Side-chain recognition at a β-sheet surface of a Dyella DUF1579 protein

A binder that lies across a β-sheet must cover nonpolar side chains while accommodating the charged groups and backbone edges around them. This was the problem posed by a DUF1579 domain-containing protein from Dyella, whose site mixed aliphatic and aromatic residues with arginines and carboxylates. The binder was a 68-residue miniprotein with a long N-terminal loop followed by two helices.

Target sequence: MKTIAYVYAALLACSLASPAAMASVDGPHCTDAAHRQFDFFAGNWDAYDSAGKLLGHNRVEKAHDGCVLIEHWSGVEGESGTSLNIYDANRKVWNETWASSHGTLLTMEGGMRGQQMVMIGTHVEEDGRVALHRNIWTPMPDGVHQVWDYSLDGGQTWIVNYDGYLRPAKAPR

Starting binder: SSSSSSFNGKFGIRDGDSSSSMTRDELRRAIRLILRQIQRALKNPDDVSDEILQDYFDALIRLLRRLQ

Co-folded model of the target and the binder:
């Protein structure tokens, strides 16, 4: 009787530890609607221009209990970058910080406009001018459309830096 | 040399694309961001040059005119 009870207790302890060991001790975080607004950006993507030309690969993972989206961009010409994306609940804004292989640091803030995520940031350009940067992410049935443009004249005229269509990648990146 | 717009993020430059106006929400966001940069620069005078600070003020003035 005792020997059988020890075997069941050991087997039960192993099976109980396996499912429970994956959960956070202090419980799930960032489960409210505001923290999930940008979830549509998560995925393993290939990026194309409007003509279907491949621009690069973009792996956007959900990390840290789903509170953070981490972007890993790899362009077909060898350029790359990483971003952190989080809802700053105390300020009630989304933030992205983008860091690239060109040494660029761009921080942007914004939120949802209808179904689109819209972020704006400022950046001091190489020639010393202050630029406004704008990113608009639009969810689509088969992926995400992102337009990134910037203005060197206080928002009067805008130049497109990136206009890409993310579609599910065929293979893991 | 004139690298007037050498931001090198993700690539996708379009020739001659002078794209759309700002919404009022975008204008308000941009104004608040520039005001925060000006405030930071005034508190920490070594963070930006006087020339860059002047460019922040110039951008602010242009944005305020568009908000009318």
């Amino acid at each position: 009787m005792k020997t059988i009870a020890y075997v069941y207790a050991a087997l039960l302890a192993c099976s109980l530890a396996s499912p429970a060991a994956m959960a956070s001790v202090d419980g799930p975080h960032c489960t409210d609607a505001a923290h999930r607004q940008f979830d549509f950006f998560a995925g393993n993507w290939d990026a194309y221009d409007s003509a279907g030309k491949l621009l690069g690969h973009n792996r956007v993972e959900k990390a840290h209990d789903g509170c953070v989206l981490i972007e890993h961009w790899s362009g077909v010409e060898g350029e790359s970058g990483t971003s952190l994306n989080i809802y700053d609940a105390n300020r009630k804004v989304w933030n992205e910080t983008w860091a690239s292989s060109h040494g660029t640091l761009l921080t942007m803030e914004g939120g949802m406009r209808g179904q689109q995520m819209v972020m704006i940031g400022t950046h001091v350009e190489e020639d010393g001018r202050v630029a406004l940067h704008r990113n608009i992410w639009t969810p689509m049935p088969d992926g995400v459309h992102q337009v990134w443009d910037y203005s060197l004249d206080g928002g009067q005229t805008w130049i497109v830096n990136y206009d890409g269509y993310l579609r599910p990648a065929k293979a893991p990146r | 040399s004139s690298s007037s717009s050498s931001f090198n993020g993700k690539f996708g430059i379009r020739d001659g694309d002078s794209s759309s106006s700002m919404t009022r929400d975008e204008l308000r966001r941009a104004i608040r961001l520039i005001l925060r940069q000006i405030q930071r620069a005034l508190k920490n005078p070594d963070d930006v040059s006087d020339e860059i600070l002047q460019d922040y003020f110039d951008a602010l003035i242009r944005l305020l005119r568009r908000l009318q």

All structures and binding outcomes described here were predicted by computer, and none was measured. Each step made one change in the binder and was compared with the parent sequence, the best design up to that point.

1. R29I, in helix 1, was predicted to be beneficial. The arginine had lain against target G110 and I120, and the isoleucine retained the contact with I120. Nearby, the salt bridge to target R113 passed from binder E26 to D25, and binder T23 lost its hydrogen bond to that arginine. A compact nonpolar group probably suited I120 better and removed a positive charge from the vicinity of R113. The variant became the parent sequence.

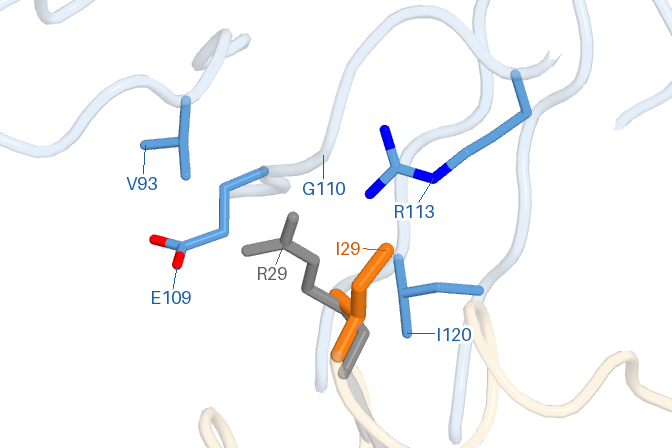
R29I with target E109, G110, R113 and I120, showing the old side chain in gray, the new one in orange and target residues in blue. Each close-up shows one of several predicted models, with close polar atoms joined by dashes; the text goes by what most predictions agree on, which may be fewer bonds.

2. S4V, near the N-terminus, was computed to be neutral. The serine had only grazed target E125 and Y150, whereas the valine rested on N161. Binder K10 meanwhile lost its contacts with target E71 and W73, so gains and losses may have cancelled. Serine was retained.

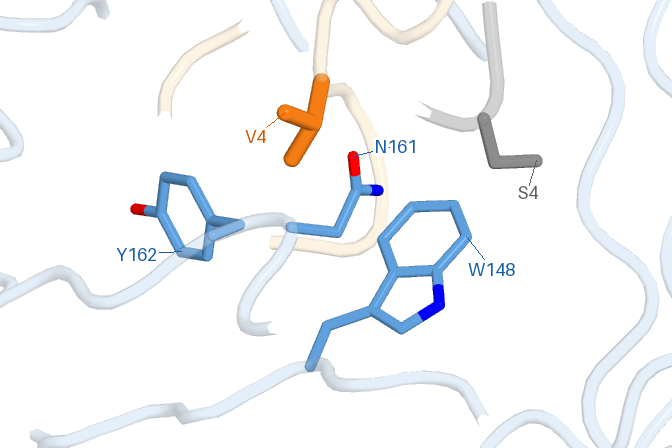
S4V near target W148, N161 and Y162, with the old binder laid onto the new pose.

3. D55N, in helix 2, was expected to help. The aspartate had leaned against target V130; the asparagine instead formed a hydrogen bond to the backbone of G128. An amide can donate to a backbone carbonyl, as a carboxylate cannot, and it costs less to desolvate beside a valine. Either effect could explain the gain, and N55 was carried forward.

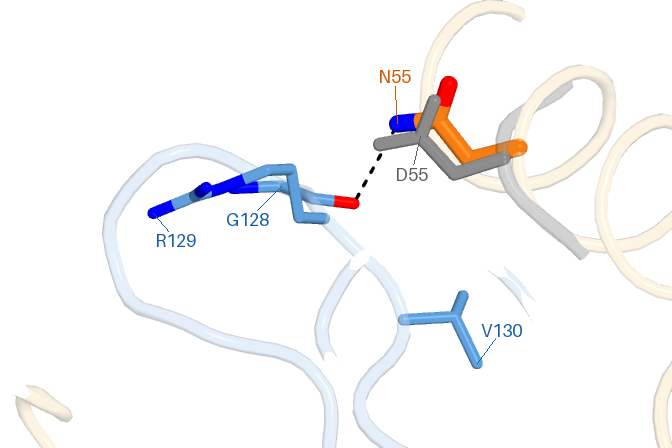
D55N beside target G128, R129 and V130.

4. M22F, just before helix 1, was predicted to be deleterious. Methionine had contacted target W158, and phenylalanine reached L132 and G155 as well, but the binder shifted on the target. The rigid ring may have fitted only at the expense of the surrounding interface. The change was discarded.

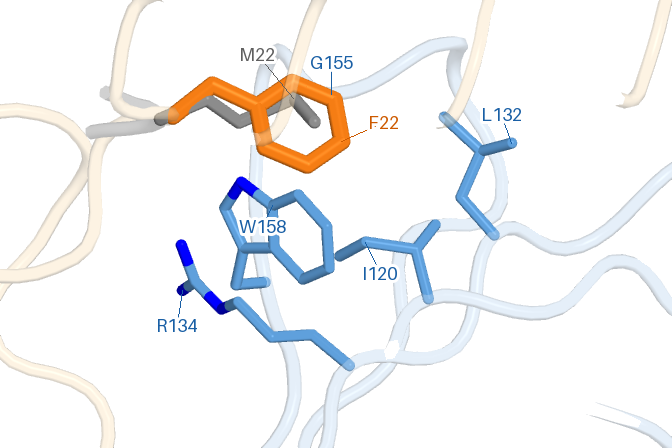
M22F among target L132, R134, G155 and W158.

5. E26D, in helix 1, was computed to be strongly unfavorable and was rejected. The glutamate had extended along target V118 and I120 to form a salt bridge with R134. Aspartate still touched I120 but paired with R113 instead, and the binder moved. Since the charge was unchanged, the penalty probably reflected the reach and packing supplied by one methylene group.

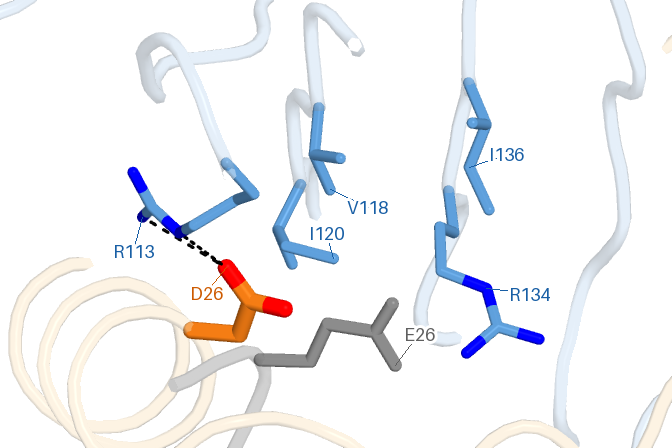
E26D with target R113, V118, I120 and R134.

6. For N8F, in the N-terminal loop, the prediction was neutral. The asparagine had made only glancing contact with target H102 and N161. Phenylalanine settled against L106, H123, H133 and W148, and its backbone hydrogen-bonded to W98. However, the binding geometry altered and binder F7 lost L106, H133 and W148. One ring had apparently replaced another at the same patch, and the parent sequence stood.

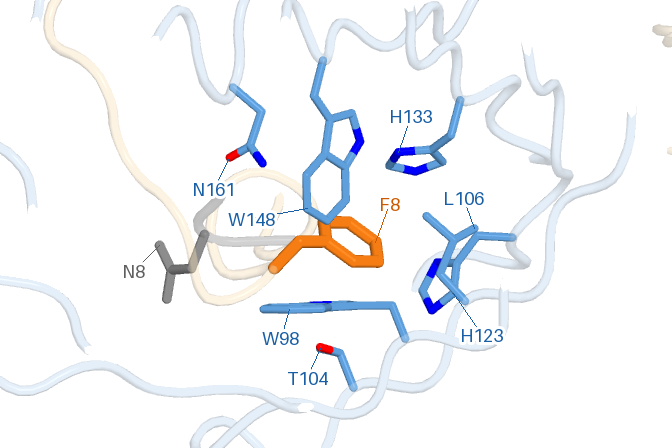
N8F with target L106, H123, H133 and W148, the old binder superposed on the new pose.

7. F7Y was expected neither to help nor to hurt. Both rings contacted target H123, H133 and W148. Tyrosine gave up T104 and L106 while gaining Y150, N161 and a hydrogen bond to E125. This looked like an even exchange, and phenylalanine was kept.

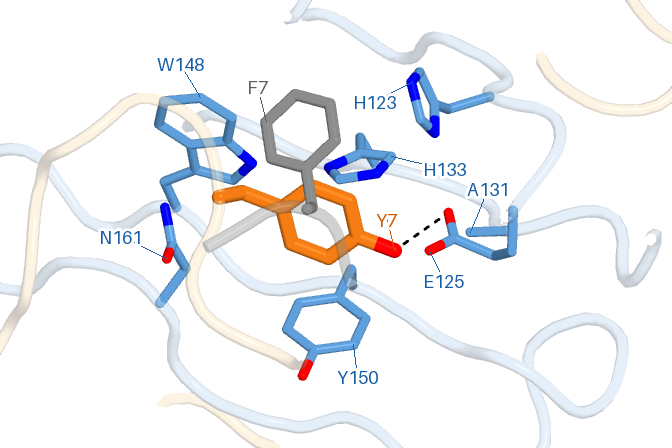
F7Y among target H123, E125, H133, W148 and Y150.

8. S3R was also predicted to be neutral and was not adopted. The serine had brushed target R129 and L152, and the arginine found no persistent partner. A charge left in solvent on a loop would be expected to contribute little.

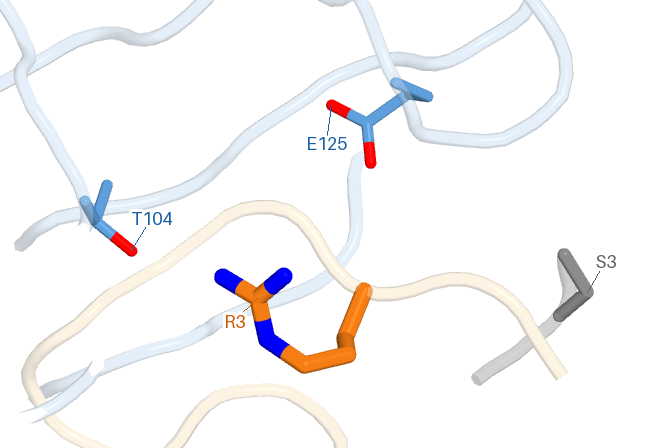
S3R near target T104 and E125, with the old binder overlaid on the new pose.

9. The charge reversal K10D was computed to make no appreciable difference. In the parent sequence, this loop lysine only skimmed target W73, E79 and N161, and the aspartate stayed similarly loose near W73 and E79. Neither charge seemed engaged enough to matter, and lysine remained.

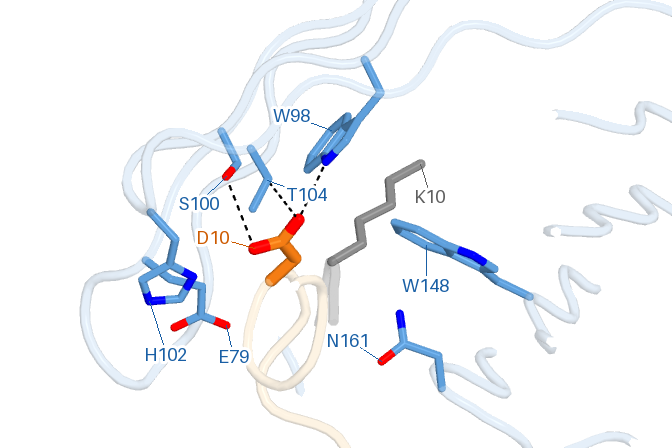
K10D with target E79, W98, H102 and N161.

10. Shortening an amide in helix 1, Q37N, was predicted to be neutral. Asparagine formed a hydrogen bond with target T122, which glutamine had scarcely reached. The bond may merely have replaced bonds to water, and the change was set aside.

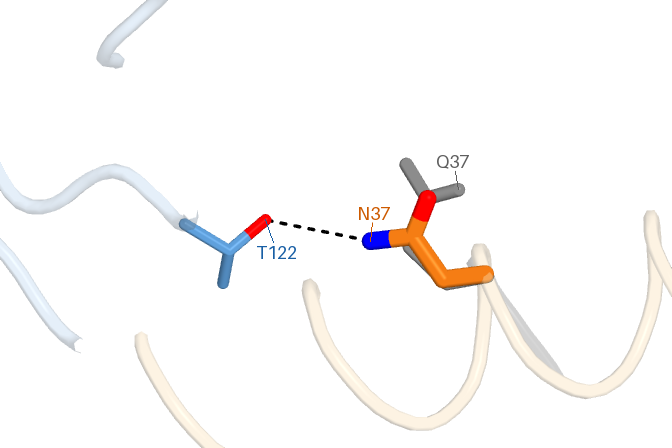
Q37N beside target T122.

11. A59V, in helix 2, was computed to be favorable. Alanine had made no lasting contact, whereas valine met target V130, L132 and G154. Binder R62 also gained a hydrogen bond to target Q156, and binder R66 came to rest against the same residue. The added methyl groups probably filled a nonpolar gap and helped to seat the helix. This variant became the parent sequence.

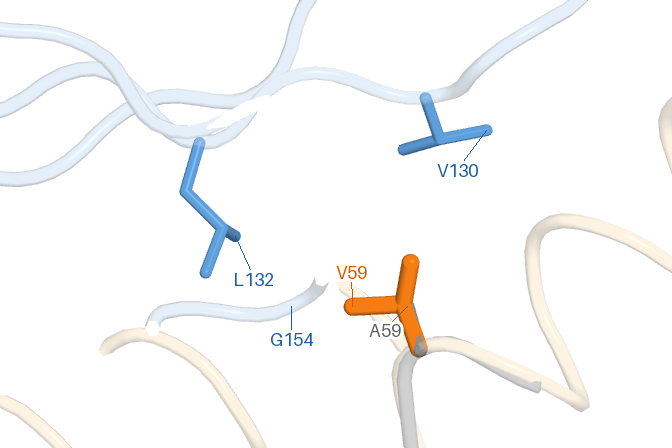
A59V facing target V130, L132 and G154.

12. S20I, in the loop preceding helix 1, was predicted to be neutral. The backbone hydrogen bond to target R134 survived, and isoleucine added packing against R134, I136 and V147. Binder S18 gained contact with target W158, but binder G9, V59 and R62 lost interactions with target N161, G154 and D153, respectively. These losses may have offset the extra burial, and serine stayed.

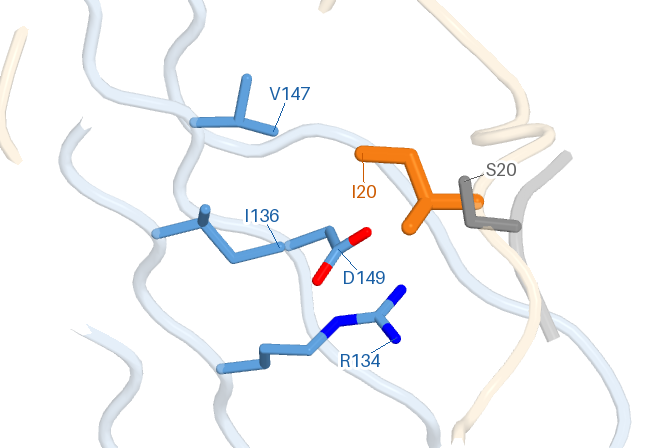
S20I with target R134, I136, V147 and D149.

13. A30I, in helix 1, was expected to hurt severely. The alanine had sat lightly over target I120 and L132; isoleucine pressed against both and against G121 and T122. Binder R32 lost its salt bridge to target E109, and the N-terminal loop exchanged contacts. Most plausibly, the space was too shallow for a large branched side chain, which disturbed the seating of the helix. The change was rejected.

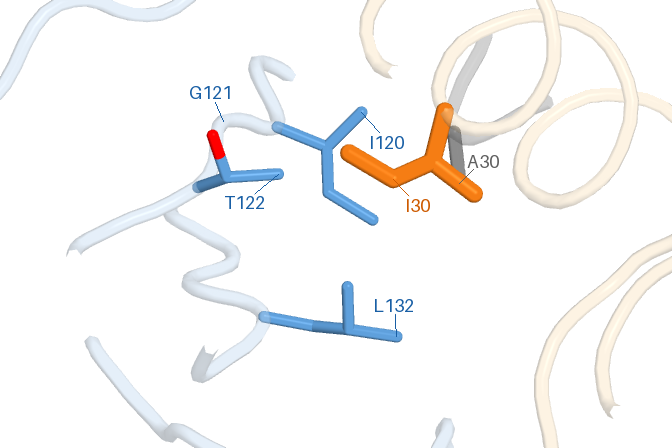
A30I over target I120, G121, T122 and L132.

14. R62K, in helix 2, was computed to be neutral. Lysine preserved the packing against target G154 but lacked the arginine's hydrogen bonds to Q156 and the D153 backbone. Those bonds apparently contributed little net stability, although arginine was retained.

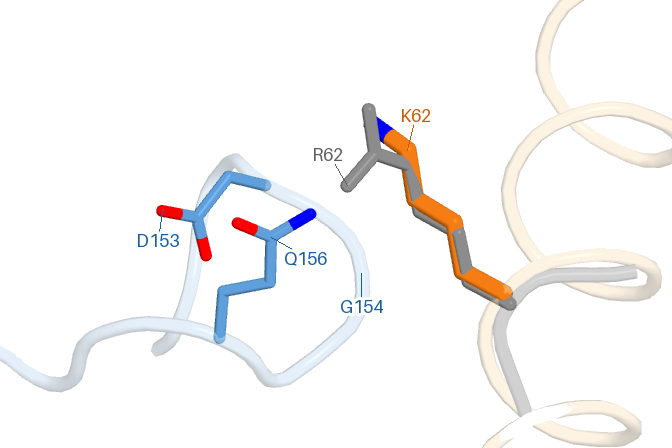
R62K beside target D153, G154 and Q156.

15. The loop change G16K was predicted to have no clear effect. Glycine had been marginally in touch with target V160, and lysine made no stable contact. Binder F11 gained contact with target N161, while helix 2 lost interactions with G154 and Q156, again without evident cost. The parent sequence was unchanged.

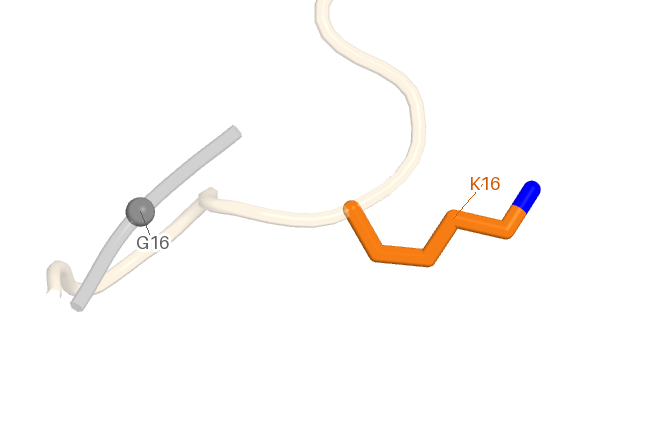
G16K, with the old binder laid onto the new pose and no target residue close enough to be drawn.

16. I13R, in the same loop, was expected to be neutral. Isoleucine had made only fleeting contact with target V160 and D163, and arginine formed no lasting salt bridge with the latter. The position appeared to lie outside the main interface, and isoleucine was kept.

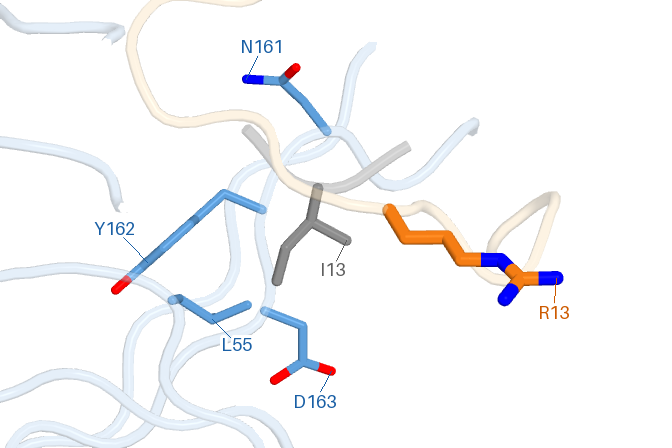
I13R near target L55, N161, Y162 and D163.

17. M22L was computed to be unfavorable and was discarded. In this parent sequence, methionine touched both target L132 and W158, whereas leucine held only W158. Binder R62 also lost its hydrogen bonds to target D153 and Q156. Together with M22F, the result suggested that this site preferred a flexible, unbranched chain to either a branch or a ring.

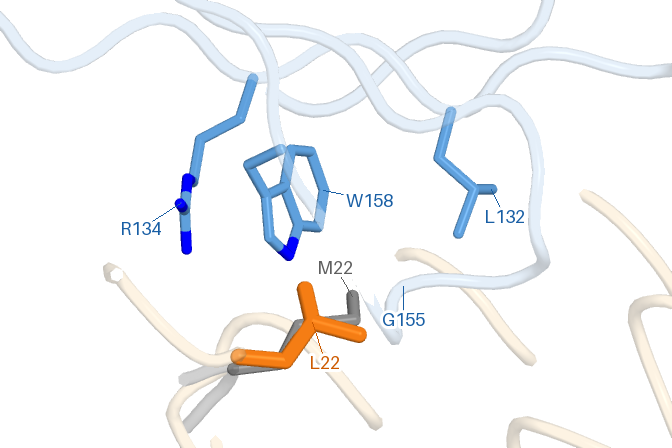
M22L among target L132, R134, G155 and W158.

The best design combined R29I, D55N and A59V. It was predicted to bind far better than the starting sequence, and its interface was modelled with confidence.

Final binder: SSSSSSFNGKFGIRDGDSSSSMTRDELRIAIRLILRQIQRALKNPDDVSDEILQNYFDVLIRLLRRLQ

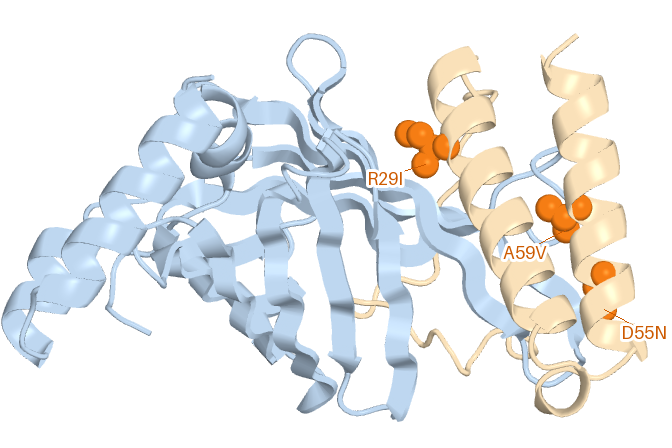
The final complex, with the target in pale blue, the binder in pale orange and the side chains that differ from the start as orange spheres.

The predictions favored a binder that covered the target's nonpolar strip of I120, V130 and L132 with closely fitted side chains: isoleucine at binder position 29, valine at 59, a small alanine at 30 and a flexible methionine at 22, beside target W158. Polar positions were best served by a glutamate at 26, long enough to reach target R134, and a neutral amide at 55 for the G128 backbone. An aromatic ring at 7 covered target H123, H133 and W148, with phenylalanine and tyrosine about equal. Binder L33, I34, I52 and Y56 completed the packing, and D25, R32 and R36 supplied salt bridges, though none of these was varied. The changes to avoid, on these predictions, were shortening the acid at 26, adding bulk at 30 and placing leucine or phenylalanine at 22. New charges on the loosely held N-terminal loop and extra peripheral hydrogen bonds offered no computed advantage.